Target, large ribosomal subunit protein bL17 from Mycoplasmatota: MANPKQLFRRNSEWWNHVERSLVTDVIIHSEITTTLERAKRIKSKIDKMIALGKINTLSSRRQAIKYLINKPSKDPKKDAVQYLFSVVAPKYKDRNGGYTRIIKVANRKGDNAKMAIIQLV

Starting nanobody, numbered sequentially along the chain: EVKLVESGGGLVQPGGSLRLSCAASGRTSSIYVMGWYRQTPGKQRDLVAGIFSYGSTFYGDSVKGRFTISRDNTKNTVYLQMNSLKPEDTAVYYCAASLLDSGPLSEPDYWGQGTQVTVSS

The two are predicted to dock like this:
């Protein structure tokens, strides 16, 4: 079956939901393991969310609420947005950008997929 | 790999209801999200609904409030309850899934064969 680039671009709605879920997971768990391609796609979005948390205005909170998935964090008293603004973002008050890194790991044996860890620095 | 098999399609009158099922087999523990697309002739597939392994759901705008996606973790099965059906809901409905750790960037990793839903008086 042919896989033209135009078909992939028009399926962005599914990816948008997956992307938001992956970004949310990195925020609340500090890292995930996934494919290198997915790690690269979400890196800038994670950095953007942390930057919003550092700004900490009503507007930056509304943007984060719109993007992050509504799920509990590892602190049972905080959802993902509360965790971003009260726990994650304050750690980076003296840092301007570059809040994540990608670590390439061994290719997965079964399908030889390029794998990576994406984590908060 | 993952195999997806749909069932439950058919002919129904406007205002009626149908329930679609999608059974997953194979490498099901890696499934991060399952969902449904639909396609009318000459058009591209449209997102209908999705459900993450952790239970969060999302819907396309045209079905929000009328359709409900749910899952049975013990059977690796996802259901689409379709209520208040309209002629414009007539389409082939495809089950779709993505793994956490593999797959192309912009679309679901796996697709079912499709099941026809026809809403007509």
């Amino acid at each position: 079956m042919a896989n033209p680039k135009q078909l992939f671009r028009r399926n962005s709605e599914w990816w948008n939901h997956v992307e938001r879920s992956l970004v949310t997971d990195v925020i609340i768990h500090s890292e995930i393991t996934t494919t290198l391609e997915r790690a690269k796609r979400i890196k800038s979005k994670i950095d953007k969310m942390i930057a919003l948390g550092k700004i900490n205005t009503l507007s930056s909170r509304r943007q984060a609420i719109k993007y992050l998935i509504n799920k509990p964090s590892k602190d049972p008293k905080k959802d993902a947005v509360q965790y971003l603004f009260s726990v994650v973002a304050p750690k980076y008050k003296d840092r301007n950008g570059g809040y994540t890194r990608i670590i390439k790991v061994a290719n997965r044996k079964g399908d030889n997929a390029k794998m990576a860890i994406i984590q908060l620095v | 790999e993952v195999k997806l098999v749909e069932s439950g399609g058919g002919l129904v009158q406007p205002g009626g209801s149908l329930r679609l099922s999608c059974a997953a087999s194979g490498r099901t523990s890696s499934i991060y999200v399952m969902g449904w697309y639909r396609q009318t002739p000459g058009k591209q597939r449209d997102l209908v609904a999705g459900i993450f392994s952790y239970g969060s759901t999302f819907y396309g705008d045209s079905v929000k409030g009328r359709f409900t996606i749910s899952r049975d973790n013990t059977k690796n099965t996802v259901y689409l309850q379709m209520n208040s059906l309209k002629p414009e809901d007539t389409a082939v409905y495809y089950c779709a899934a993505s793994l956490l750790d593999s797959g192309p960037l912009s679309e679901p990793d796996y697709w079912g064969q499709g099941t026809q839903v026809t809403v007509s008086s």

All structures and effects on binding here are computed predictions, plausible estimates rather than measurements.

## Trial 1: S56L

The binder change S56L, in CDR2, underperforms the starting design in silico. The serine only grazes target I69, and with leucine the binder has no reliably predicted placement. So light a contact does not explain the loss. The starting design remains the template, the design on which the next change is made.

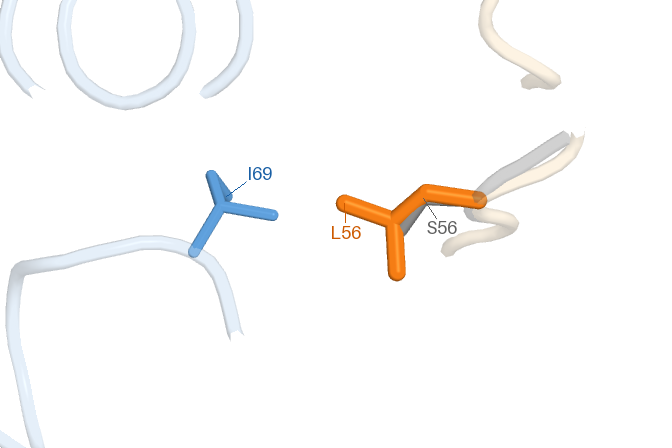
S56L laid onto the template's pose beside target I69, with the old side chain in gray, the new one in orange and the target in blue. Each close-up shows one of several predicted models, with close polar atoms joined by dashes; a bond that most other predictions lack is treated as absent in the text.

## Trial 2: F58I

With F58I in CDR2, predicted binding is much weaker. The phenylalanine lies against W14 and H17 on a target helix, while the isoleucine variant cannot be placed with confidence. A flat ring probably fits these two aromatic side chains in a way that a branched aliphatic group cannot. The template keeps F58.

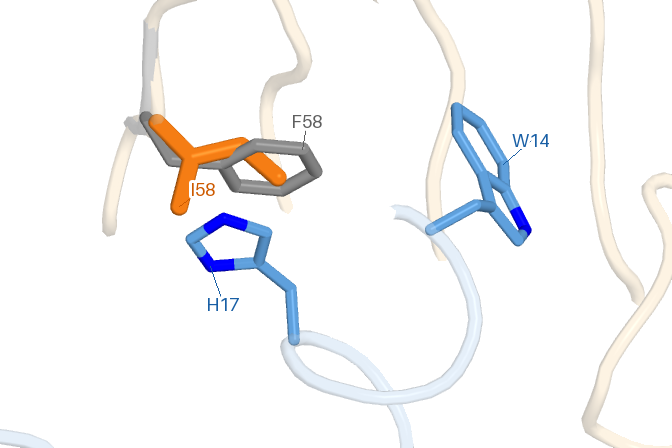
F58I laid onto the template's pose, with target W14 and H17.

## Trial 3: R27Q, Y54Q and L99W

Together, R27Q, Y54Q and L99W give a large predicted loss. In the template, binder R27 sits near the like-charged target R108, binder Y54 hydrogen-bonds to target S21 and rests on K71, and binder L99 bonds through the backbone to target R38. The variant's placement is uncertain. Any relief of charge repulsion is apparently outweighed, but the loss cannot be assigned to one change, and none is kept.

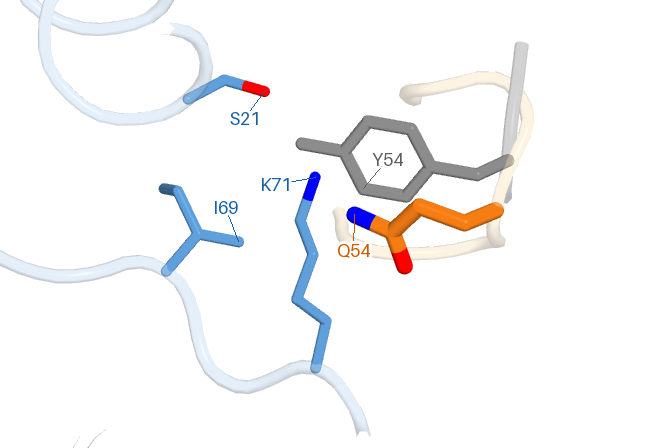
Y54Q, with target S21, I69 and K71.

## Trial 4: S98W

S98W, in CDR3, underperforms by a wide margin in silico. The serine sits against target W14 and hydrogen-bonds to it, and no dependable complex is predicted with tryptophan. Binder V33, Y37, L47, F58, A96 and P108 also surround that target ring, so there is probably little room for another indole. The serine stays.

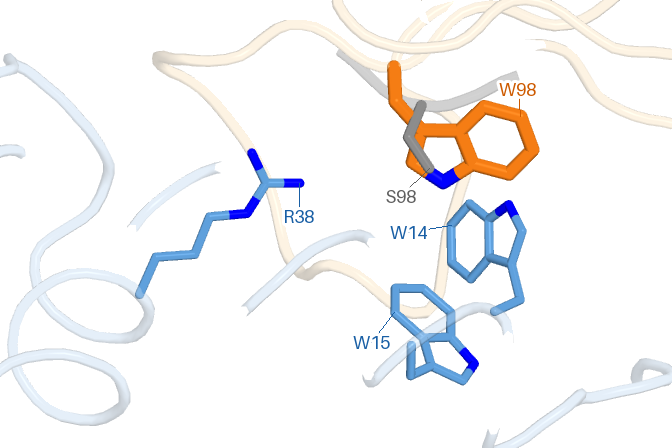
S98W, with target W14, W15 and R38.

## Trial 5: V33W, S98V and S106N

Predicted binding is far weaker with V33W, S98V and S106N. Binder V33 and S98 both contact target W14 in the template, whereas binder S106 only brushes target N11, S12 and W15. The variant finds no convincing pose. Crowding around target W14 and removal of the hydroxyl that bonds to it are plausible causes, though the trial does not separate them. The template is unchanged.

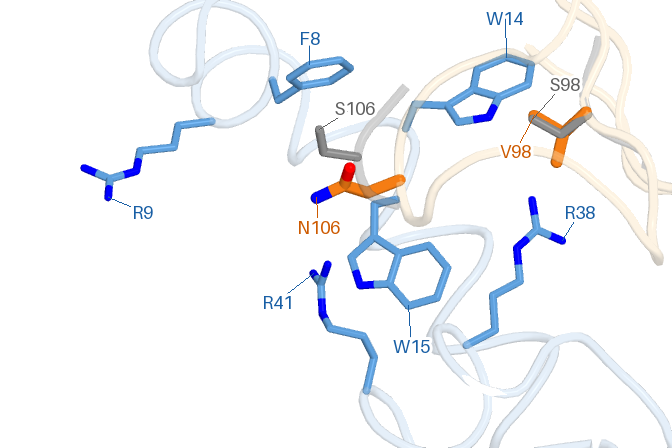
S106N and S98V laid onto the template's pose, with target F8, R9, W14, W15, R38 and R41.

## Trial 6: P108I

P108I, in CDR3, outperforms the template in silico. Like the proline, the isoleucine rests against target W14, and the contacts that differ lie elsewhere. Binder D46 gains a salt bridge to target R10, binder D101 settles against target R108, and binder S102 gains a backbone hydrogen bond to target T35. The salt bridge from binder D109 to target R38 is lost.

Replacing proline may free the backbone enough for the loop to adjust while keeping a hydrophobic group on the target's tryptophan. This variant becomes the template.

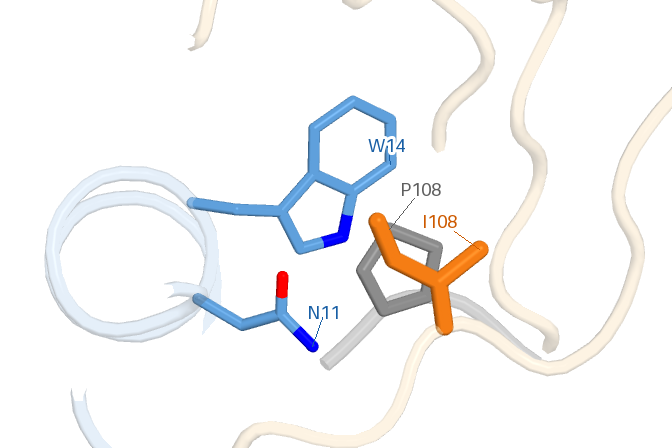
P108I, with target N11 and W14.

## Trial 7: F58A

F58A brings a large predicted loss. Alanine removes the binder ring that covers target W14 and H17, and the binder can no longer be positioned reliably. Since isoleucine also fares poorly here, the site appears to need aromatic shape as well as hydrophobicity. F58 is retained.

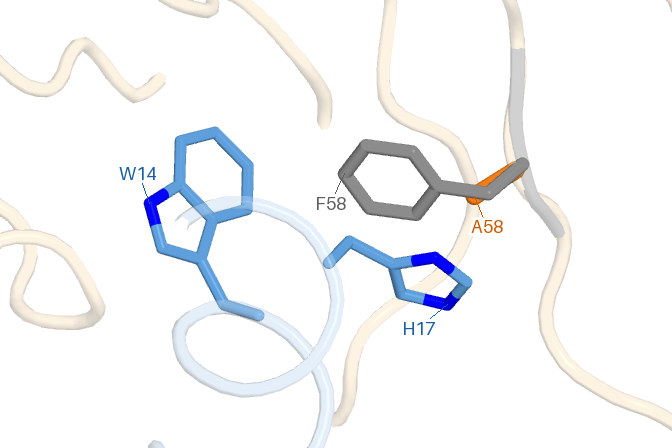
F58A laid onto the template's pose, with target W14 and H17.

## Trial 8: Y32K, Y54F and G103K

The combination of Y32K, Y54F and G103K strongly underperforms in silico. Binder Y32 lies across target V18, S21 and L22 and hydrogen-bonds to S21 and D25. Binder Y54 also bonds to target S21, while binder G103 skims target T35 and R38.

No trustworthy pose emerges for the variant. It lacks both tyrosine hydroxyls and may put a lysine near the positive target R38, either of which could contribute. All three changes are dropped.

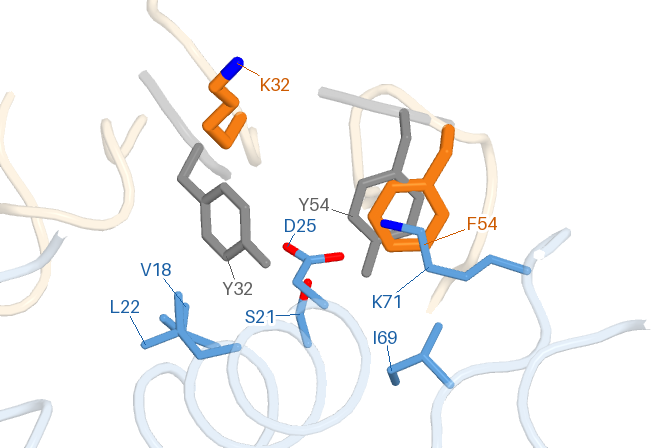
Y32K and Y54F, with target V18, S21, L22, D25, I69 and K71.

## Trial 9: G103P, P104R and S106Y

The CDR3 changes G103P, P104R and S106Y give a predicted gain. Neither P104 nor S106 of the binder holds a consistent target contact in the template. Now binder R104 reaches target M1, and binder Y106 lies against target L7, F8 and W15, with a backbone hydrogen bond to N11. Binder P103, like the glycine, touches the target only lightly.

Nearby, binder L100, D101 and I108 gain contact with target L22, T34 and N11, respectively. Binder D46 loses its salt bridge to target R10, and binder D101 its close packing with target R108. Covering a hydrophobic patch with tyrosine is an attractive explanation, but the arginine or a stiffer loop could matter too. All three changes enter the template.

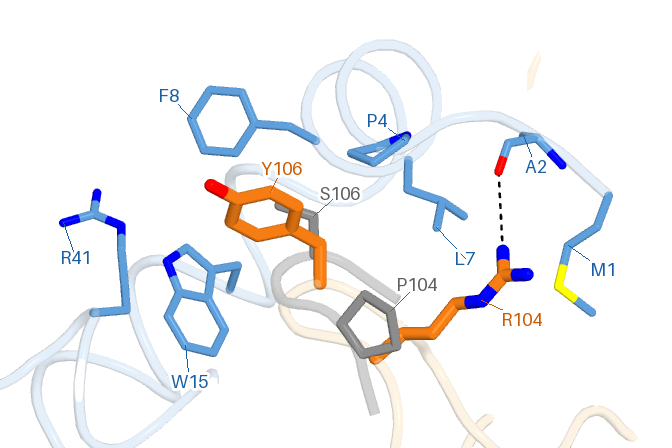
S106Y and P104R, with target M1, A2, P4, L7, F8, W15 and R41.

## Trial 10: L99R

With L99R in CDR3, predicted binding is stronger. The arginine keeps the leucine's backbone hydrogen bond to target R38, and its binder neighbor L100 gains contact with target T34. It also brings a positive charge close to target R108, which would normally be unfavorable, so the contacts do not fully explain the gain. R99 is carried forward in the template.

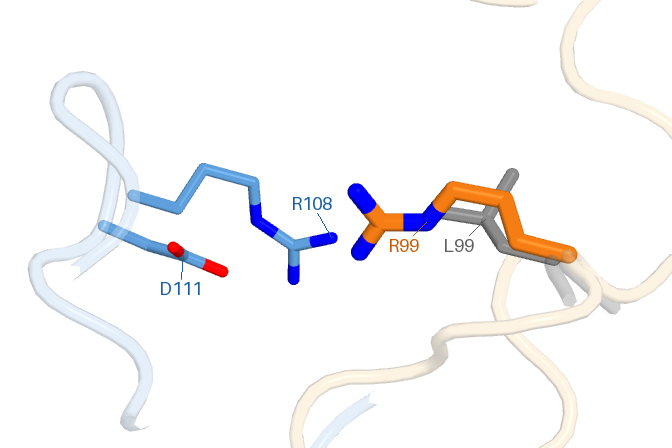
L99R, with target R108 and D111.

## Trial 11: D101W

A large predicted loss follows D101W in CDR3. The aspartate contacts target T34 and M115 and forms both a backbone hydrogen bond and a salt bridge with target R108. Tryptophan keeps all of these except the salt bridge, lying against that arginine instead, and binder L100 loses contact with target T34. The negative charge seems to be worth more here than added surface. The template keeps D101.

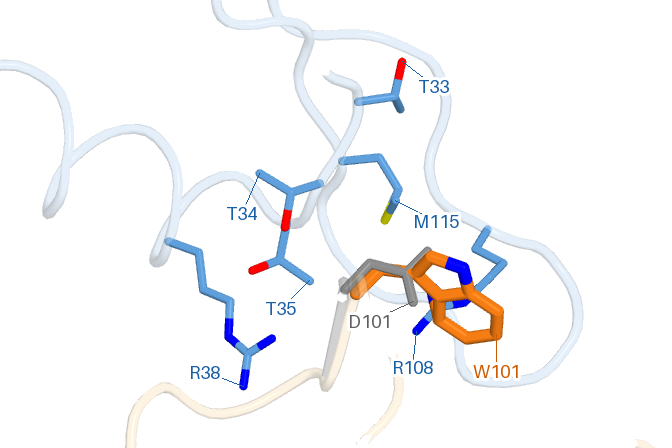
D101W, with target T33, T34, T35, R38, R108 and M115.

## Trial 12: V33L

V33L, in CDR1, underperforms the template in silico. Both side chains contact target W14, but with leucine present, binder F58 no longer does. A new hydrogen bond from binder S102 to target R38 evidently does not compensate. The longer side chain may disturb the close fit around the target's tryptophan, and valine stays.

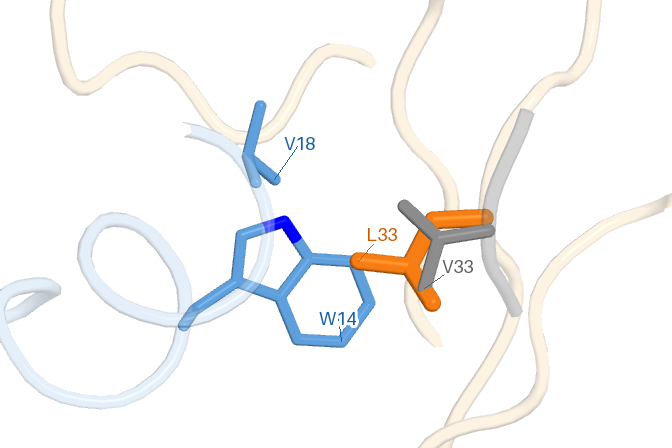
V33L, with target W14 and V18.

## Trial 13: Y54L, R99D and S102D

Y54L, R99D and S102D make predicted binding much weaker. Binder Y54 bonds to target S21 and rests on I69 and K71, whereas leucine only grazes target D25 and K71. Binder D99 keeps the backbone bond to target R38 and removes the like-charge pairing with target R108. At binder position 102, the backbone bond moves from target T35 to R38.

Elsewhere, binder L105 loses its backbone bonds to target E37 and R38, and binder D101 its contact with target T34. Binder Y32 gains a bond to the backbone of target L22, and binder Q44 meets target R10. With both CDR2 and CDR3 disturbed, no single change can be blamed, and the template stands.

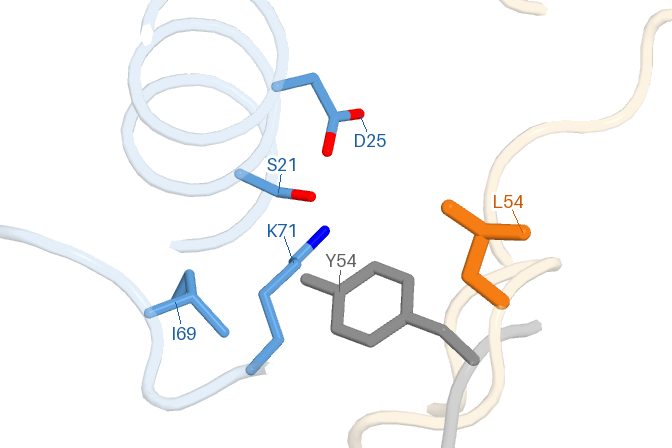
Y54L, with target S21, D25, I69 and K71.

## Trial 14: Y32V, F58L and Y106N

The variant with Y32V, F58L and Y106N underperforms heavily in silico. Valine at binder position 32 loses the hydrogen bonds to target S21 and D25 and hardly reaches the helix. Binder L58 still contacts target W14 and H17. Binder N106 keeps target W15 but gives up the tyrosine's contact with F8 and its bonds to N11 and R41.

Binder L47, F52 and A96 also lose contact with target E13, S21 and W14, respectively. Removing these aromatic rings together seems to loosen the whole interface, though their separate shares are unknown. None of the changes is kept.

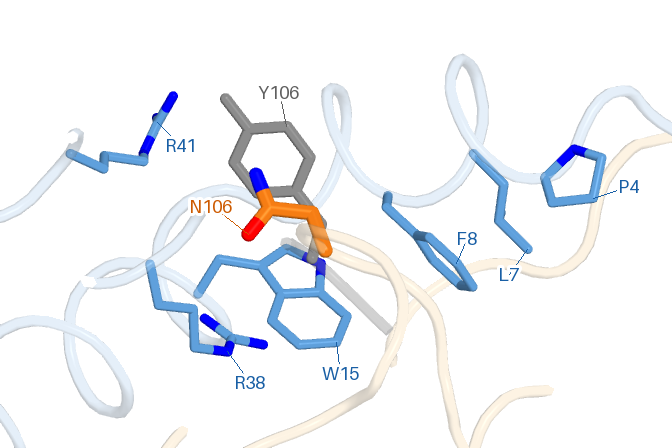
Y106N, with target P4, L7, F8, W15, R38 and R41.

## Trial 15: S102G

S102G, in CDR3, is a predicted loss. The serine makes a backbone hydrogen bond to target T35, while glycine only brushes target T35, R38 and R108. Binder R104 gains a backbone bond to target R38, but binder L105 loses those to target E37 and R38. Glycine's flexibility may let the loop slip from its bonding arrangement. The template retains S102.

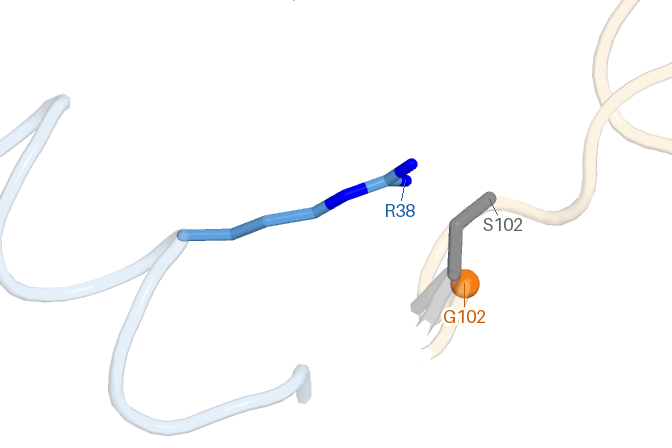
S102G, with target R38.

## Trial 16: S98K

Predicted binding is far weaker with S98K. The serine's snug, hydrogen-bonded contact with target W14 gives way to a complex that cannot be modelled with confidence. As with tryptophan here, size is the likely problem, and burying a charge could add to it. The change is discarded.

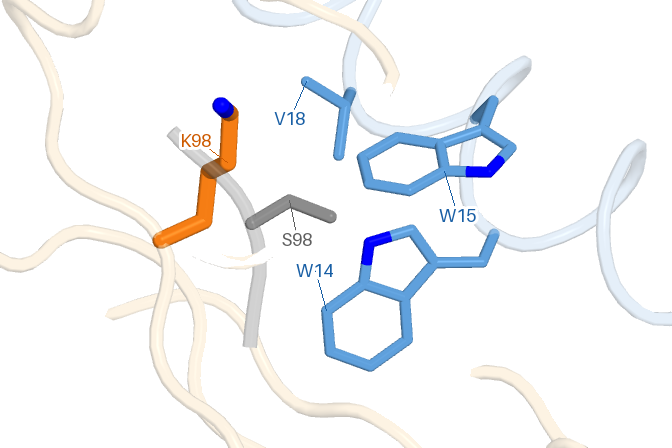
S98K, with target W14, W15 and V18.

## Trial 17: Y32Q, M34L and I108Y

Y32Q, M34L and I108Y together produce a large predicted loss. In the template, binder Y32 engages target S21, L22 and D25, binder M34 is at the fringe of target W14, and binder I108 contacts target N11 and W14. The variant has no reliable placement. Losing the ring at binder position 32 or adding bulk at 108 could be responsible, but neither is isolated. The template stays as it is.

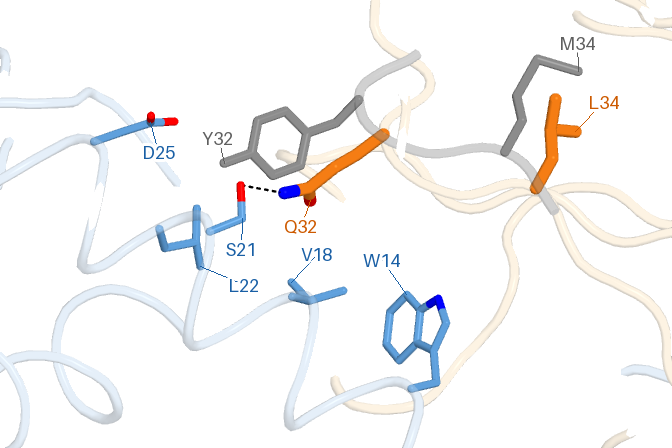
Y32Q and M34L, with target W14, V18, S21, L22 and D25.

## The final design

The best design is the template from trial 10, carrying L99R, G103P, P104R, S106Y and P108I, all in CDR3. It far outperforms the starting design in silico, and its interface is predicted with confidence.

Final sequence: EVKLVESGGGLVQPGGSLRLSCAASGRTSSIYVMGWYRQTPGKQRDLVAGIFSYGSTFYGDSVKGRFTISRDNTKNTVYLQMNSLKPEDTAVYYCAASRLDSPRLYEIDYWGQGTQVTVSS

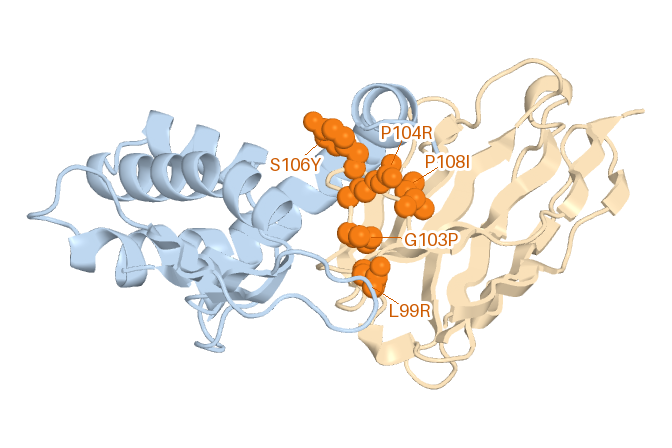
The whole final complex, with the target in pale blue, the binder in pale orange and the side chains that differ from the start as orange spheres.

## What this target wants from a binder

The predictions favor a close fit around target W14, supplied by binder V33, Y37, L47, F58, A96, S98 and I108. Within this group they prefer an aromatic ring at 58, a small hydrogen-bonding serine at 98, valine over leucine at 33 and isoleucine over proline at 108. Further along the same target helix, binder Y32, F52 and Y54 gather around target S21. The tyrosines offer both rings and hydrogen bonds, although they are only ever changed alongside other positions.

In CDR3, the predictions favor an aspartate at 101 to pair with target R108, and a loop that makes backbone bonds to target T34, T35, E37 and R38, with serine at 102. Arginine is preferred to leucine at 99, for unclear reasons. Binder Y106, covering target F8 and W15, is favored as a set with P103 and R104.

The changes to avoid, by these predictions, are larger side chains at binder positions 33 and 98, removal of the interface's aromatic rings, glycine at 102, and trading the charge at 101 for bulk.